# Antibody Fv mutations at an interface with ribosomal protein uS9

The target was small ribosomal subunit protein uS9: MANTQYAGTGRRKVSVARVRLTPGSGKITINNRSFEEYIPAANLRAVVIQPFAVTSTDGTYDVNVNVVGGGFAGQAGATRHGIARALLQVDPDFRPALKSAGLLTRDSRMVERKKPGLKKARRASQFSKR

The starting Fv, with VH and VL each numbered sequentially, was: VH: QITLKESGPTLVKPTQTLTLTCTFSGFSLDTYGVQLSWIRQPPGKALEWLASILLDDLLGNNPSLKSRLTVTKDTSKNQVVLTMTNMDPVDTATYYCARNGALEGGILAFDIWGQGTLVTVSS VL: DIQMTQSPSSLSTSVGDRVTITCRASQDIKNVLAWYQQKPGKAPKLLIYAASKLQSGVASRFSGSGSGTDFTFTISSLQPEDVATYFCQQEYMLPGTFGQGTKLEIK

Here is the predicted structure of the unmutated complex.
């Protein structure tokens, strides 16, 4: 248990986040600082933890992140992406939820695009159709 | 020049659903770190945050209202839409659309506000 | 939810006076506090963010200080156009909460 570690690398524009999950209580450390110290704004912290919400794993893992490049908003996105990829190491069955929420791509906006001609995207996929 | 403008009905009956539209210009919601929020102010009372469209369409909402709120965006029209179900006279307020931008040091604050629209809920 | 308590609830003073308004958070919010000005019939305007940083285009007579739970907003020399209601707001924890406001008037 204490030696189990799940890793993932996330990217957003020029930001790169190396994420490590270990079983724990939900403590998040970024670049050797506490989560709230590194990202003071609650709305950006909500971005980072979204993968735990969609997989119902809030409070299950401690998170250690090394992130470089870009501004804090880009780094929040990179960290989210890295957490999502690390969660696939925890349980591959998380993939449908993470993919449906657009959390497995570097630019999650591409999952929600309604651009004509996209081979995979559903043409009528919208929030309002749920 | 950055602008936000709220539009929608000014009178709603109890139990009806309110739909408000925020039309924005001069910036893109695709810009990383830019968020758009709905905030209301009952007459003579404090402002209350309702909901935000966060990064990549994640919805953040006020937990006390979350079952009643939906926020969606239409980037082709530069619009964000608030839908609030089961309106009650206590929901009478001025409804604002506001931009929350990433400022120095990773701090967010509402740096641009719409003019607001008064919505009265009465029989 | 974090409660934001402002003091005083209203204030009447003279042009040229120094104005001080306080805001207290029910728990530590670090420096993640903003101050807004709202004139009658108008939307709020951001004056101060990160407790002490002046927003671009805002007059230098406005200032803020504090951290943790106790915050102060100051107008160094009151001008006639400063008649308004002033609100503090925290965004350290969701939901972001506003103070009840301080109504400022000129004698």
């Amino acid at each position: 248990m204490a030696n189990t570690q799940y890793a993932g690398t996330g990217r957003r524009k020029v930001s790169v986040a190396r994420v490590r999950l270990t079983p724990g209580s939900g403590k998040i450390t970024i670049n050797n600082r506490s989560f709230e110290e590194y990202i003071p704004a609650a709305n950006l912290r909500a971005v980072v933890i979204q993968p735990f919400a969609v997989t119902s794993t809030d409070g299950t893992y401690d998170v250690n992140v090394n992130v470089v490049g870009g501004g804090f908003a880009g780094q929040a996105g990179a960290t989210r992406h890295g957490i999502a990829r690390a969660l696939l190491q925890v349980d591959p069955d998380f993939r449908p939820a993470l993919k449906s929420a657009g959390l497995l791509t570097r630019d999650s906006r591409m999952v929600e695009r309604k651009k004509p001609g996209l081979k995979k995207a559903r043409r009528a996929s919208q929030f309002s159709k749920r | 020049q950055i602008t936000l403008k709220e539009s929608g009905p000014t009178l709603v009956k109890p139990t009806q659903t309110l739909t408000l539209t925020c039309t924005f210009s001069g910036f893109s919601l695709d810009t990383y770190g830019v968020q758009l929020s709905w905030i209301r102010q009952p007459p003579g009372k404090a402002l209350e945050w309702l909901a935000s469209i966060l990064l990549d369409d994640l919805l953040g909402n006020n937990p006390s209202l979350k079952s009643r709120l939906t926020v969606t965006k239409d980037t082709s029209k530069n619009q964000v839409v608030l839908t609030m179900t089961n309106m009650d006279p206590v929901d009478t307020a001025t409804y604002y659309c506001a931009r929350n931008g990433a400022l120095e040091g990773g701090i967010l604050a509402f740096d641009i506000w719409g003019q607001g629209t008064l919505v009265t809920v009465s029989s | 939810d974090i409660q934001m308590t402002q003091s005083p609830s209203s204030l009447s003073t003279s042009v040229g006076d120094r104005v001080t308004i306080t805001c207290r958070a029910s728990q530590d919010i670090k420096n993640v506090l903003a101050w807004y000005q709202q004139k009658p019939g108008k939307a709020p305007k951001l004056l101060i963010y990160a407790a002490s940083k002046l927003q671009s285009g805002v007059a230098s007579r406005f200032s803020g200080s504090g951290s943790g739970t106790d915050f102060t907003f100051t107008i160094s020399s009151l001008q006639p156009e400063d008649v308004a209601t002033y609100f503090c707001q925290q965004e350290y924890m969701l939901p972001g909460t506003f103070g009840q406001g301080t109504k400022l008037e000129i004698k």

All structures and binding effects described here were predicted by computation, and none was measured.

## Around target residues Pro40 to Ala46

The first mutant, VL p.Glu91Tyr, changed a CDR-L3 glutamate whose backbone hydrogen-bonded to that of target Ala42. It scored far below the starting design. No reliable binding mode emerged, so the contacts could not explain the drop.

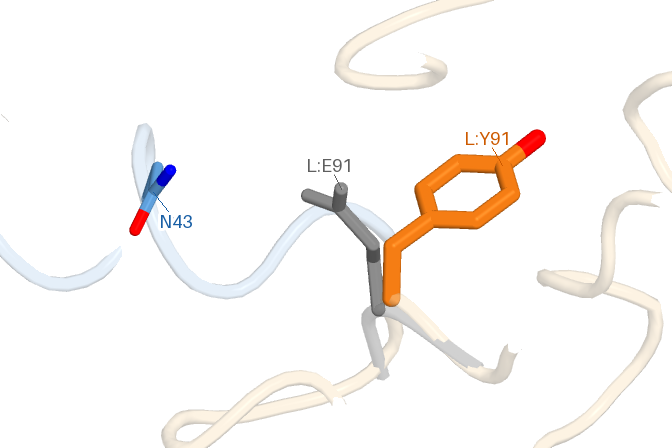
VL p.Glu91Tyr is overlaid on the earlier pose near target Asn43, with the old side chain gray, the new one orange and the target blue. Throughout, dashed lines are the polar contacts of just the one model drawn; the text follows the consensus of the predictions, so the two can differ.

VH p.Gly60Leu replaced a CDR-H2 glycine that had no consistent target contact. It was predicted to be beneficial, and this mutant became the working design. The leucine rested against target Asn43 and Ala46, although VH Tyr32 lost contact with target Gly74. The added side chain probably filled unused space beside the target helix.

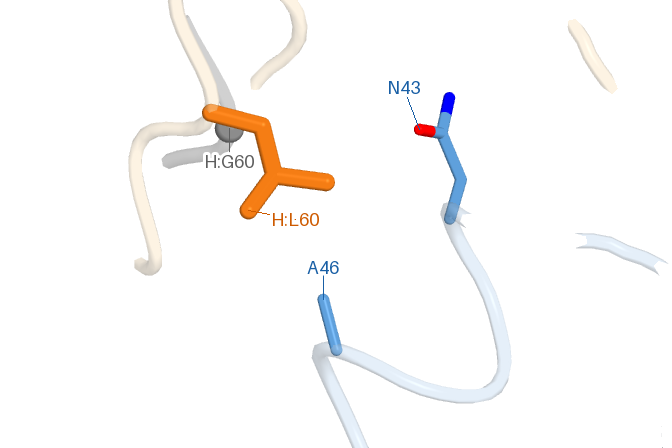
VH p.Gly60Leu is shown with target Asn43 and Ala46.

In CDR-H3, VH p.Leu108Arg altered a leucine lying against target Ala41 and Asn43. The mutant scored far below the working design and could not be placed on the target with confidence. A long, charged side chain was probably hard to accommodate where leucine had supplied nonpolar packing.

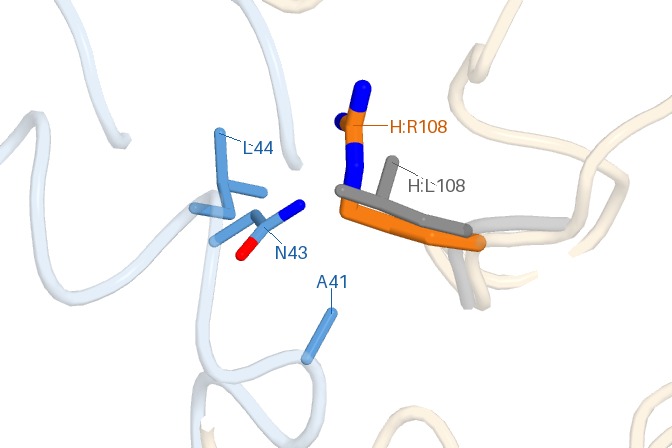
VH p.Leu108Arg is overlaid on the earlier pose beside target Ala41, Asn43 and Leu44.

VL p.Val32Lys exchanged the CDR-L1 valine that sat against target Pro40. The prediction was deleterious. The Fv adopted a different pose, in which the lysine found no lasting partner. Compact, hydrophobic valine seemed the better match for the proline ring.

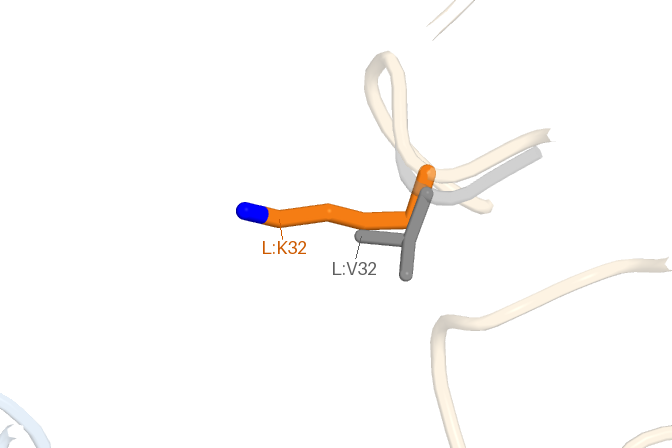
VL p.Val32Lys is shown with the old binder overlaid on the new pose and no target residue near enough to draw.

VL p.Tyr92Ile replaced a tyrosine that packed against target Glu36 and made a backbone hydrogen bond to target Arg45. It scored below the working design. Isoleucine kept the hydrogen bond but lost the packing, suggesting that the reach of the aromatic ring mattered.

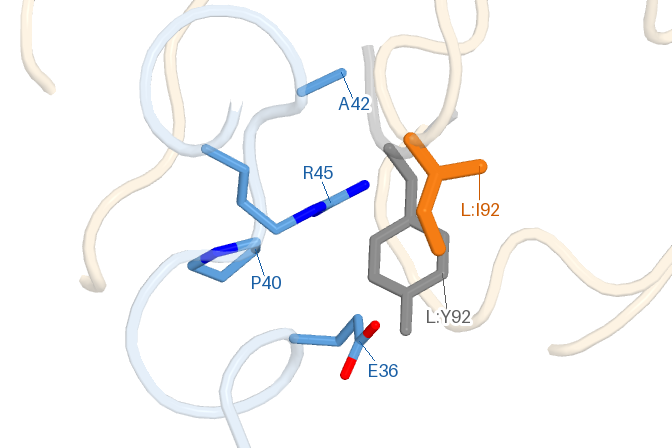
VL p.Tyr92Ile appears with target Glu36, Pro40, Ala42 and Arg45.

Further along CDR-L3, VL p.Gly96Leu changed a glycine with no persistent target contact. This mutant scored above the working design and took its place, retaining VH Leu60. The new leucine only grazed target Asn43, too little to explain the gain clearly. It may have steadied the loop, since leucine allows fewer backbone conformations than glycine.

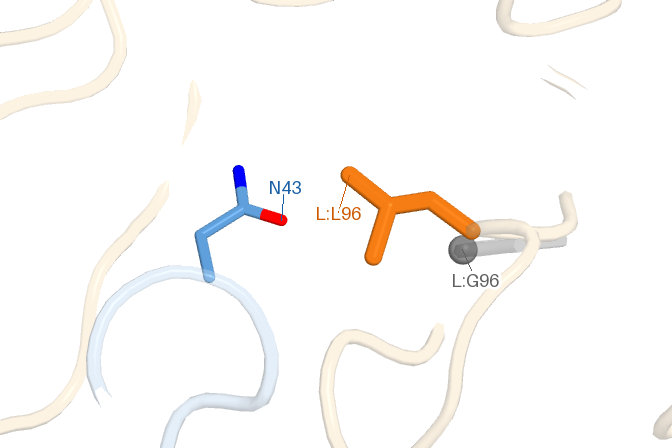
VL p.Gly96Leu is shown near target Asn43, with the old binder overlaid on the new pose.

## CDR-H3, CDR-H2 and CDR-L3 along the target helices

VH p.Gly106Val added a side chain to a CDR-H3 glycine that lightly touched target Pro40, Ala41, Leu44 and Phe72. It was predicted to be deleterious. The pose shifted and valine brushed only Phe72, while VH Asp30 gained a salt bridge to target Arg109. The extra bulk may have kept the loop from settling close to the target.

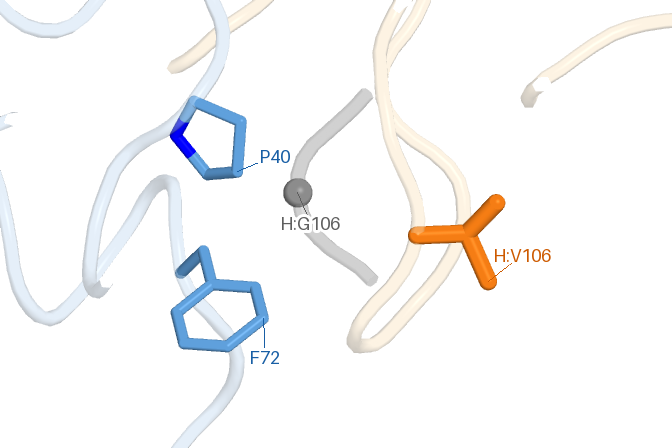
VH p.Gly106Val is drawn with target Pro40 and Phe72.

VH p.Leu58Gln changed a CDR-H2 leucine in contact with target Val47 and Gln50. The mutant scored below the working design. In a shifted pose, glutamine kept Gln50 but lost Val47. A new hydrogen bond from VH Gln35 to the backbone of target Asn43 apparently did not make up for that hydrophobic contact.

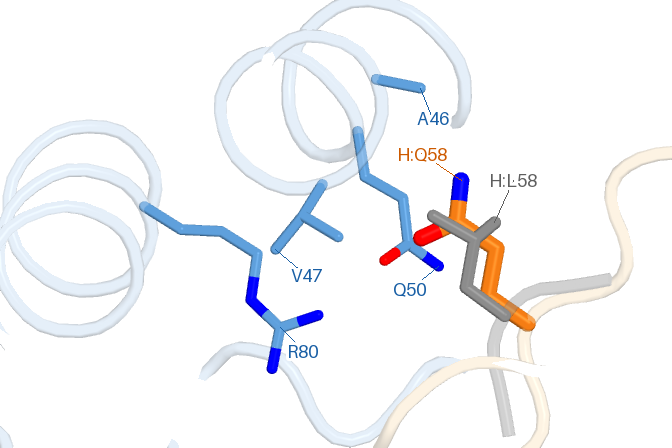
VH p.Leu58Gln is shown with target Ala46, Val47, Gln50 and Arg80, with the old binder overlaid on the new pose.

VL p.Leu94Lys swapped out the leucine resting on target Ala42. The predicted effect was strongly deleterious, and no dependable pose was found. A plausible reason was that alanine's methyl group suited a nonpolar neighbor and offered nothing to a charged amine.

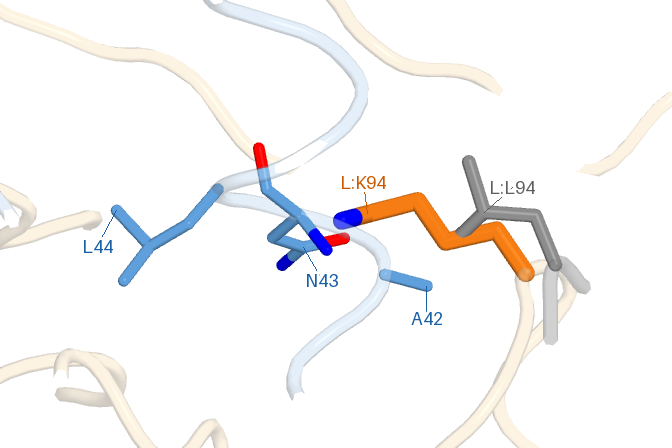
VL p.Leu94Lys is overlaid on the earlier pose near target Ala42, Asn43 and Leu44.

VL p.Glu91Tyr was then tried in the design carrying both added leucines, where the glutamate still shared a backbone hydrogen bond with target Ala42. It scored below the working design. Tyrosine preserved that bond and packed against target Ala41, but the pose moved and VH Ile107 lost contact with target Pro40. Since the mutation fared poorly in both backgrounds, the ring may have been too bulky for this site.

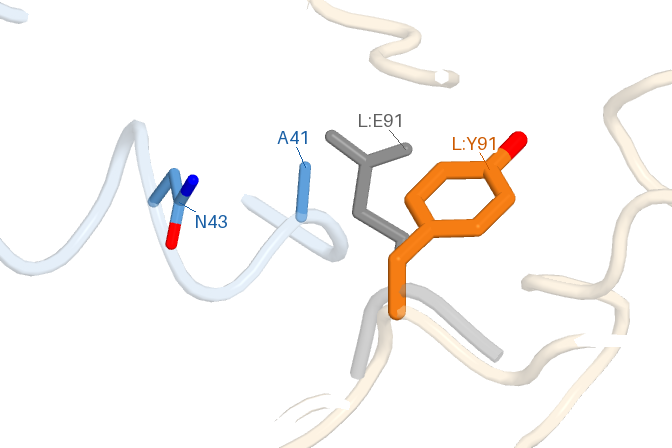
VL p.Glu91Tyr appears beside target Ala41 and Asn43.

VH p.Gly106Leu replaced the glycine that skimmed target Pro40, Ala41, Leu44 and Phe72. The prediction was deleterious. With the Fv displaced, leucine made only glancing contact with Pro40 and Phe72. Together with the valine result, this suggested a need for glycine's small size or backbone freedom.

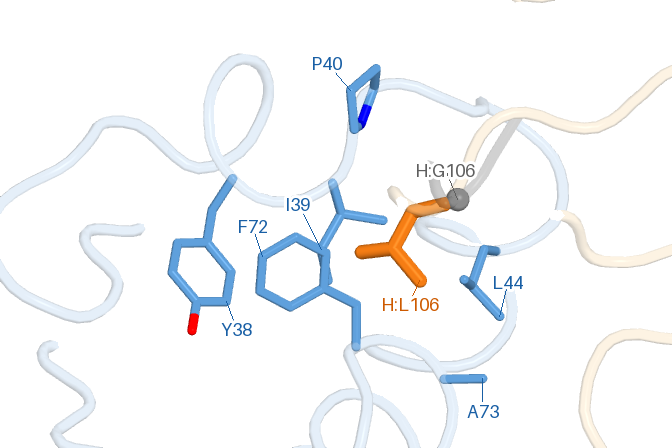
VH p.Gly106Leu is shown among target Tyr38, Ile39, Pro40, Leu44, Phe72 and Ala73.

VH p.Asn100Asp altered a CDR-H3 asparagine in marginal contact with target Asn43. It was predicted to be roughly neutral and was not kept. As the pose adjusted, aspartate hydrogen-bonded to Asn43 and VH Leu55 reached target Val47, but VH Gln35 stopped packing against Asn43. The gains and the loss may have cancelled.

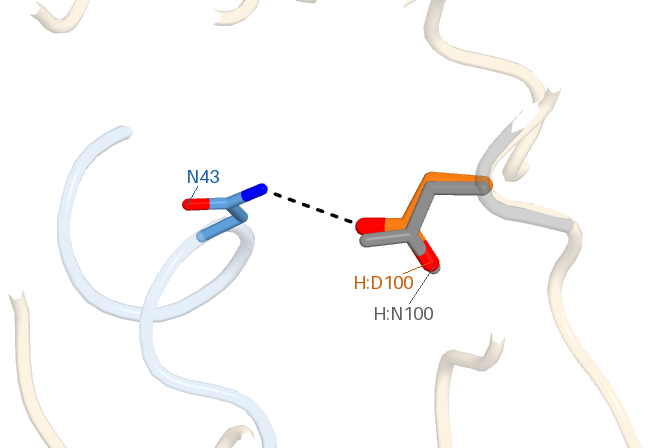
VH p.Asn100Asp is drawn next to target Asn43.

VH p.Leu58Glu revisited the leucine lying across target Val47 and Gln50. This mutant scored far below the working design. In an altered pose, glutamate packed against Gln50 and hydrogen-bonded to it but, like glutamine, lost Val47. The cost of partly burying a charge could explain the larger penalty.

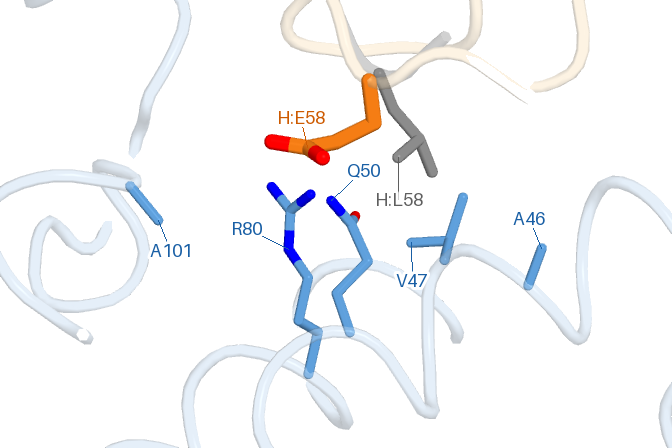
VH p.Leu58Glu appears with target Ala46, Val47, Gln50, Arg80 and Ala101.

## CDR-H1 and CDR-H2 near target Arg12 and Arg80

VH p.Ser28Ala changed a CDR-H1 serine that had no regular partner on the target. It scored about level with the working design and was not carried forward. The pose moved, but alanine made no stable contact either, so the hydroxyl probably contributed little.

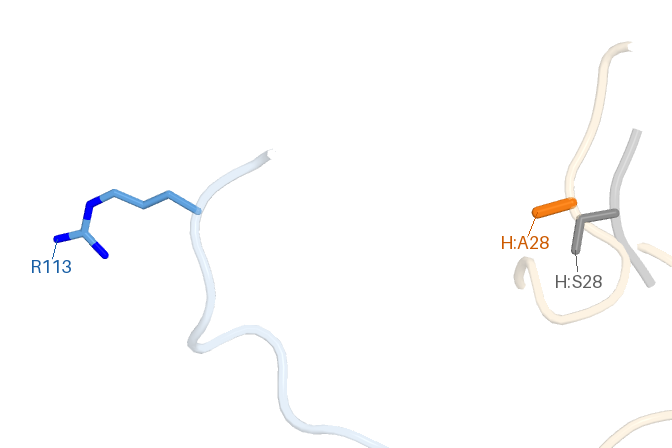
VH p.Ser28Ala is shown with target Arg113.

VH p.Tyr32Ile replaced a tyrosine nestled against target Arg12, Ala73 and Gly74. The predicted effect was about neutral, and tyrosine stayed. In a shifted pose, isoleucine touched target Arg12 and Val47, apparently trading one set of packing contacts for a comparable one.

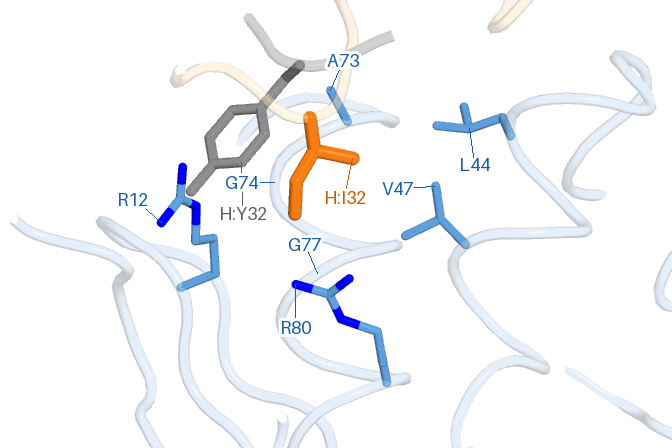
VH p.Tyr32Ile is drawn among target Arg12, Leu44, Val47, Ala73, Gly74, Gly77 and Arg80.

VH p.Leu55Arg changed a CDR-H2 leucine that just reached target Arg12 and Arg80. It scored below the working design. The pose shifted, and the new arginine lay close to Arg80, making repulsion between positive charges the likely cause.

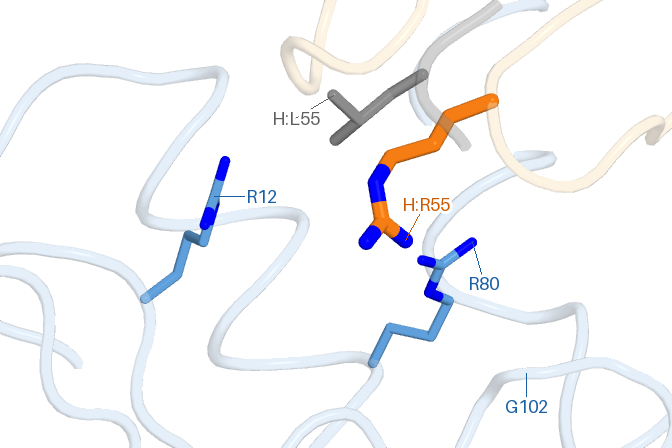
VH p.Leu55Arg appears with target Arg12, Arg80 and Gly102.

VH p.Tyr32Asp returned to the tyrosine contacting target Arg12, Ala73 and Gly74. It was predicted to be beneficial, and the mutant became the working design. Aspartate formed a salt bridge with Arg12 and packed against target Lys13, Ala73 and Gly74, while a shift in pose brought VH Leu55 onto target Val47. Because isoleucine had been neutral here, the gain probably came from complementary charge more than from removing the ring.

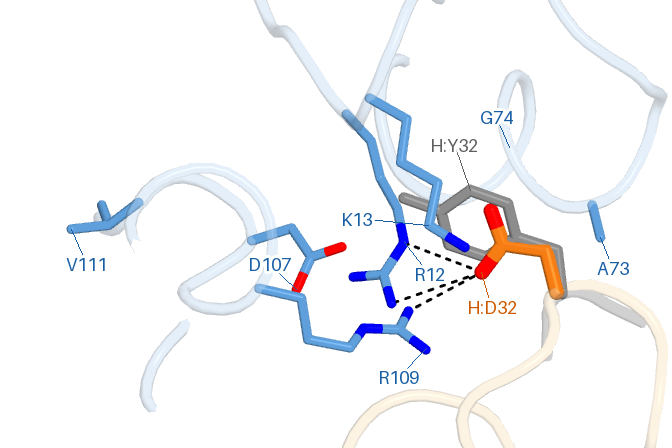
VH p.Tyr32Asp is shown with target Arg12, Lys13, Ala73, Gly74, Asp107, Arg109 and Val111.

## The whole interface

The best design combined VH p.Tyr32Asp/p.Gly60Leu with VL p.Gly96Leu. It scored far above the starting design, and its interface was predicted with moderate confidence.

Its sequence was: VH: QITLKESGPTLVKPTQTLTLTCTFSGFSLDTDGVQLSWIRQPPGKALEWLASILLDDLLLNNPSLKSRLTVTKDTSKNQVVLTMTNMDPVDTATYYCARNGALEGGILAFDIWGQGTLVTVSS VL: DIQMTQSPSSLSTSVGDRVTITCRASQDIKNVLAWYQQKPGKAPKLLIYAASKLQSGVASRFSGSGSGTDFTFTISSLQPEDVATYFCQQEYMLPLTFGQGTKLEIK

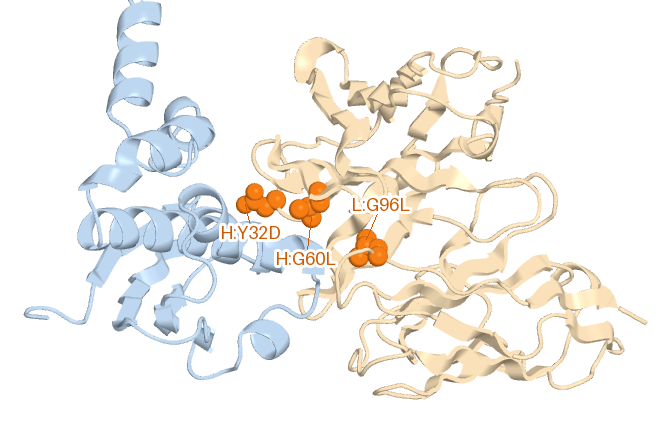
The final complex is shown with the target pale blue, the binder pale orange and the side chains that differ from the start as orange spheres.

The predictions favored mostly nonpolar coverage of the target from Pro40 to Gln50: VL Val32 on Pro40, VH Leu108 on Ala41 and Leu44, VL Leu94 on Ala42, VH Leu60 on Asn43 and Ala46, and VH Leu58 on Val47 and Gln50. They also preferred leucine to glycine at VL position 96, and tyrosine to isoleucine at VL position 92, beside target Glu36. VH Gln35 and Ser52 supplied hydrogen bonds to target Asn43, though neither was mutated to test its importance.

At the target's basic patch, the predictions favored negative charge, with VH Asp32 pairing with target Arg12. VH Asp56, also untested, formed modelled salt bridges to target Arg12 and Arg80. The changes to avoid were charged or polar replacements for the hydrophobic contacts, positive charge near target Arg80, tyrosine in place of VL Glu91, and added bulk at VH Gly106.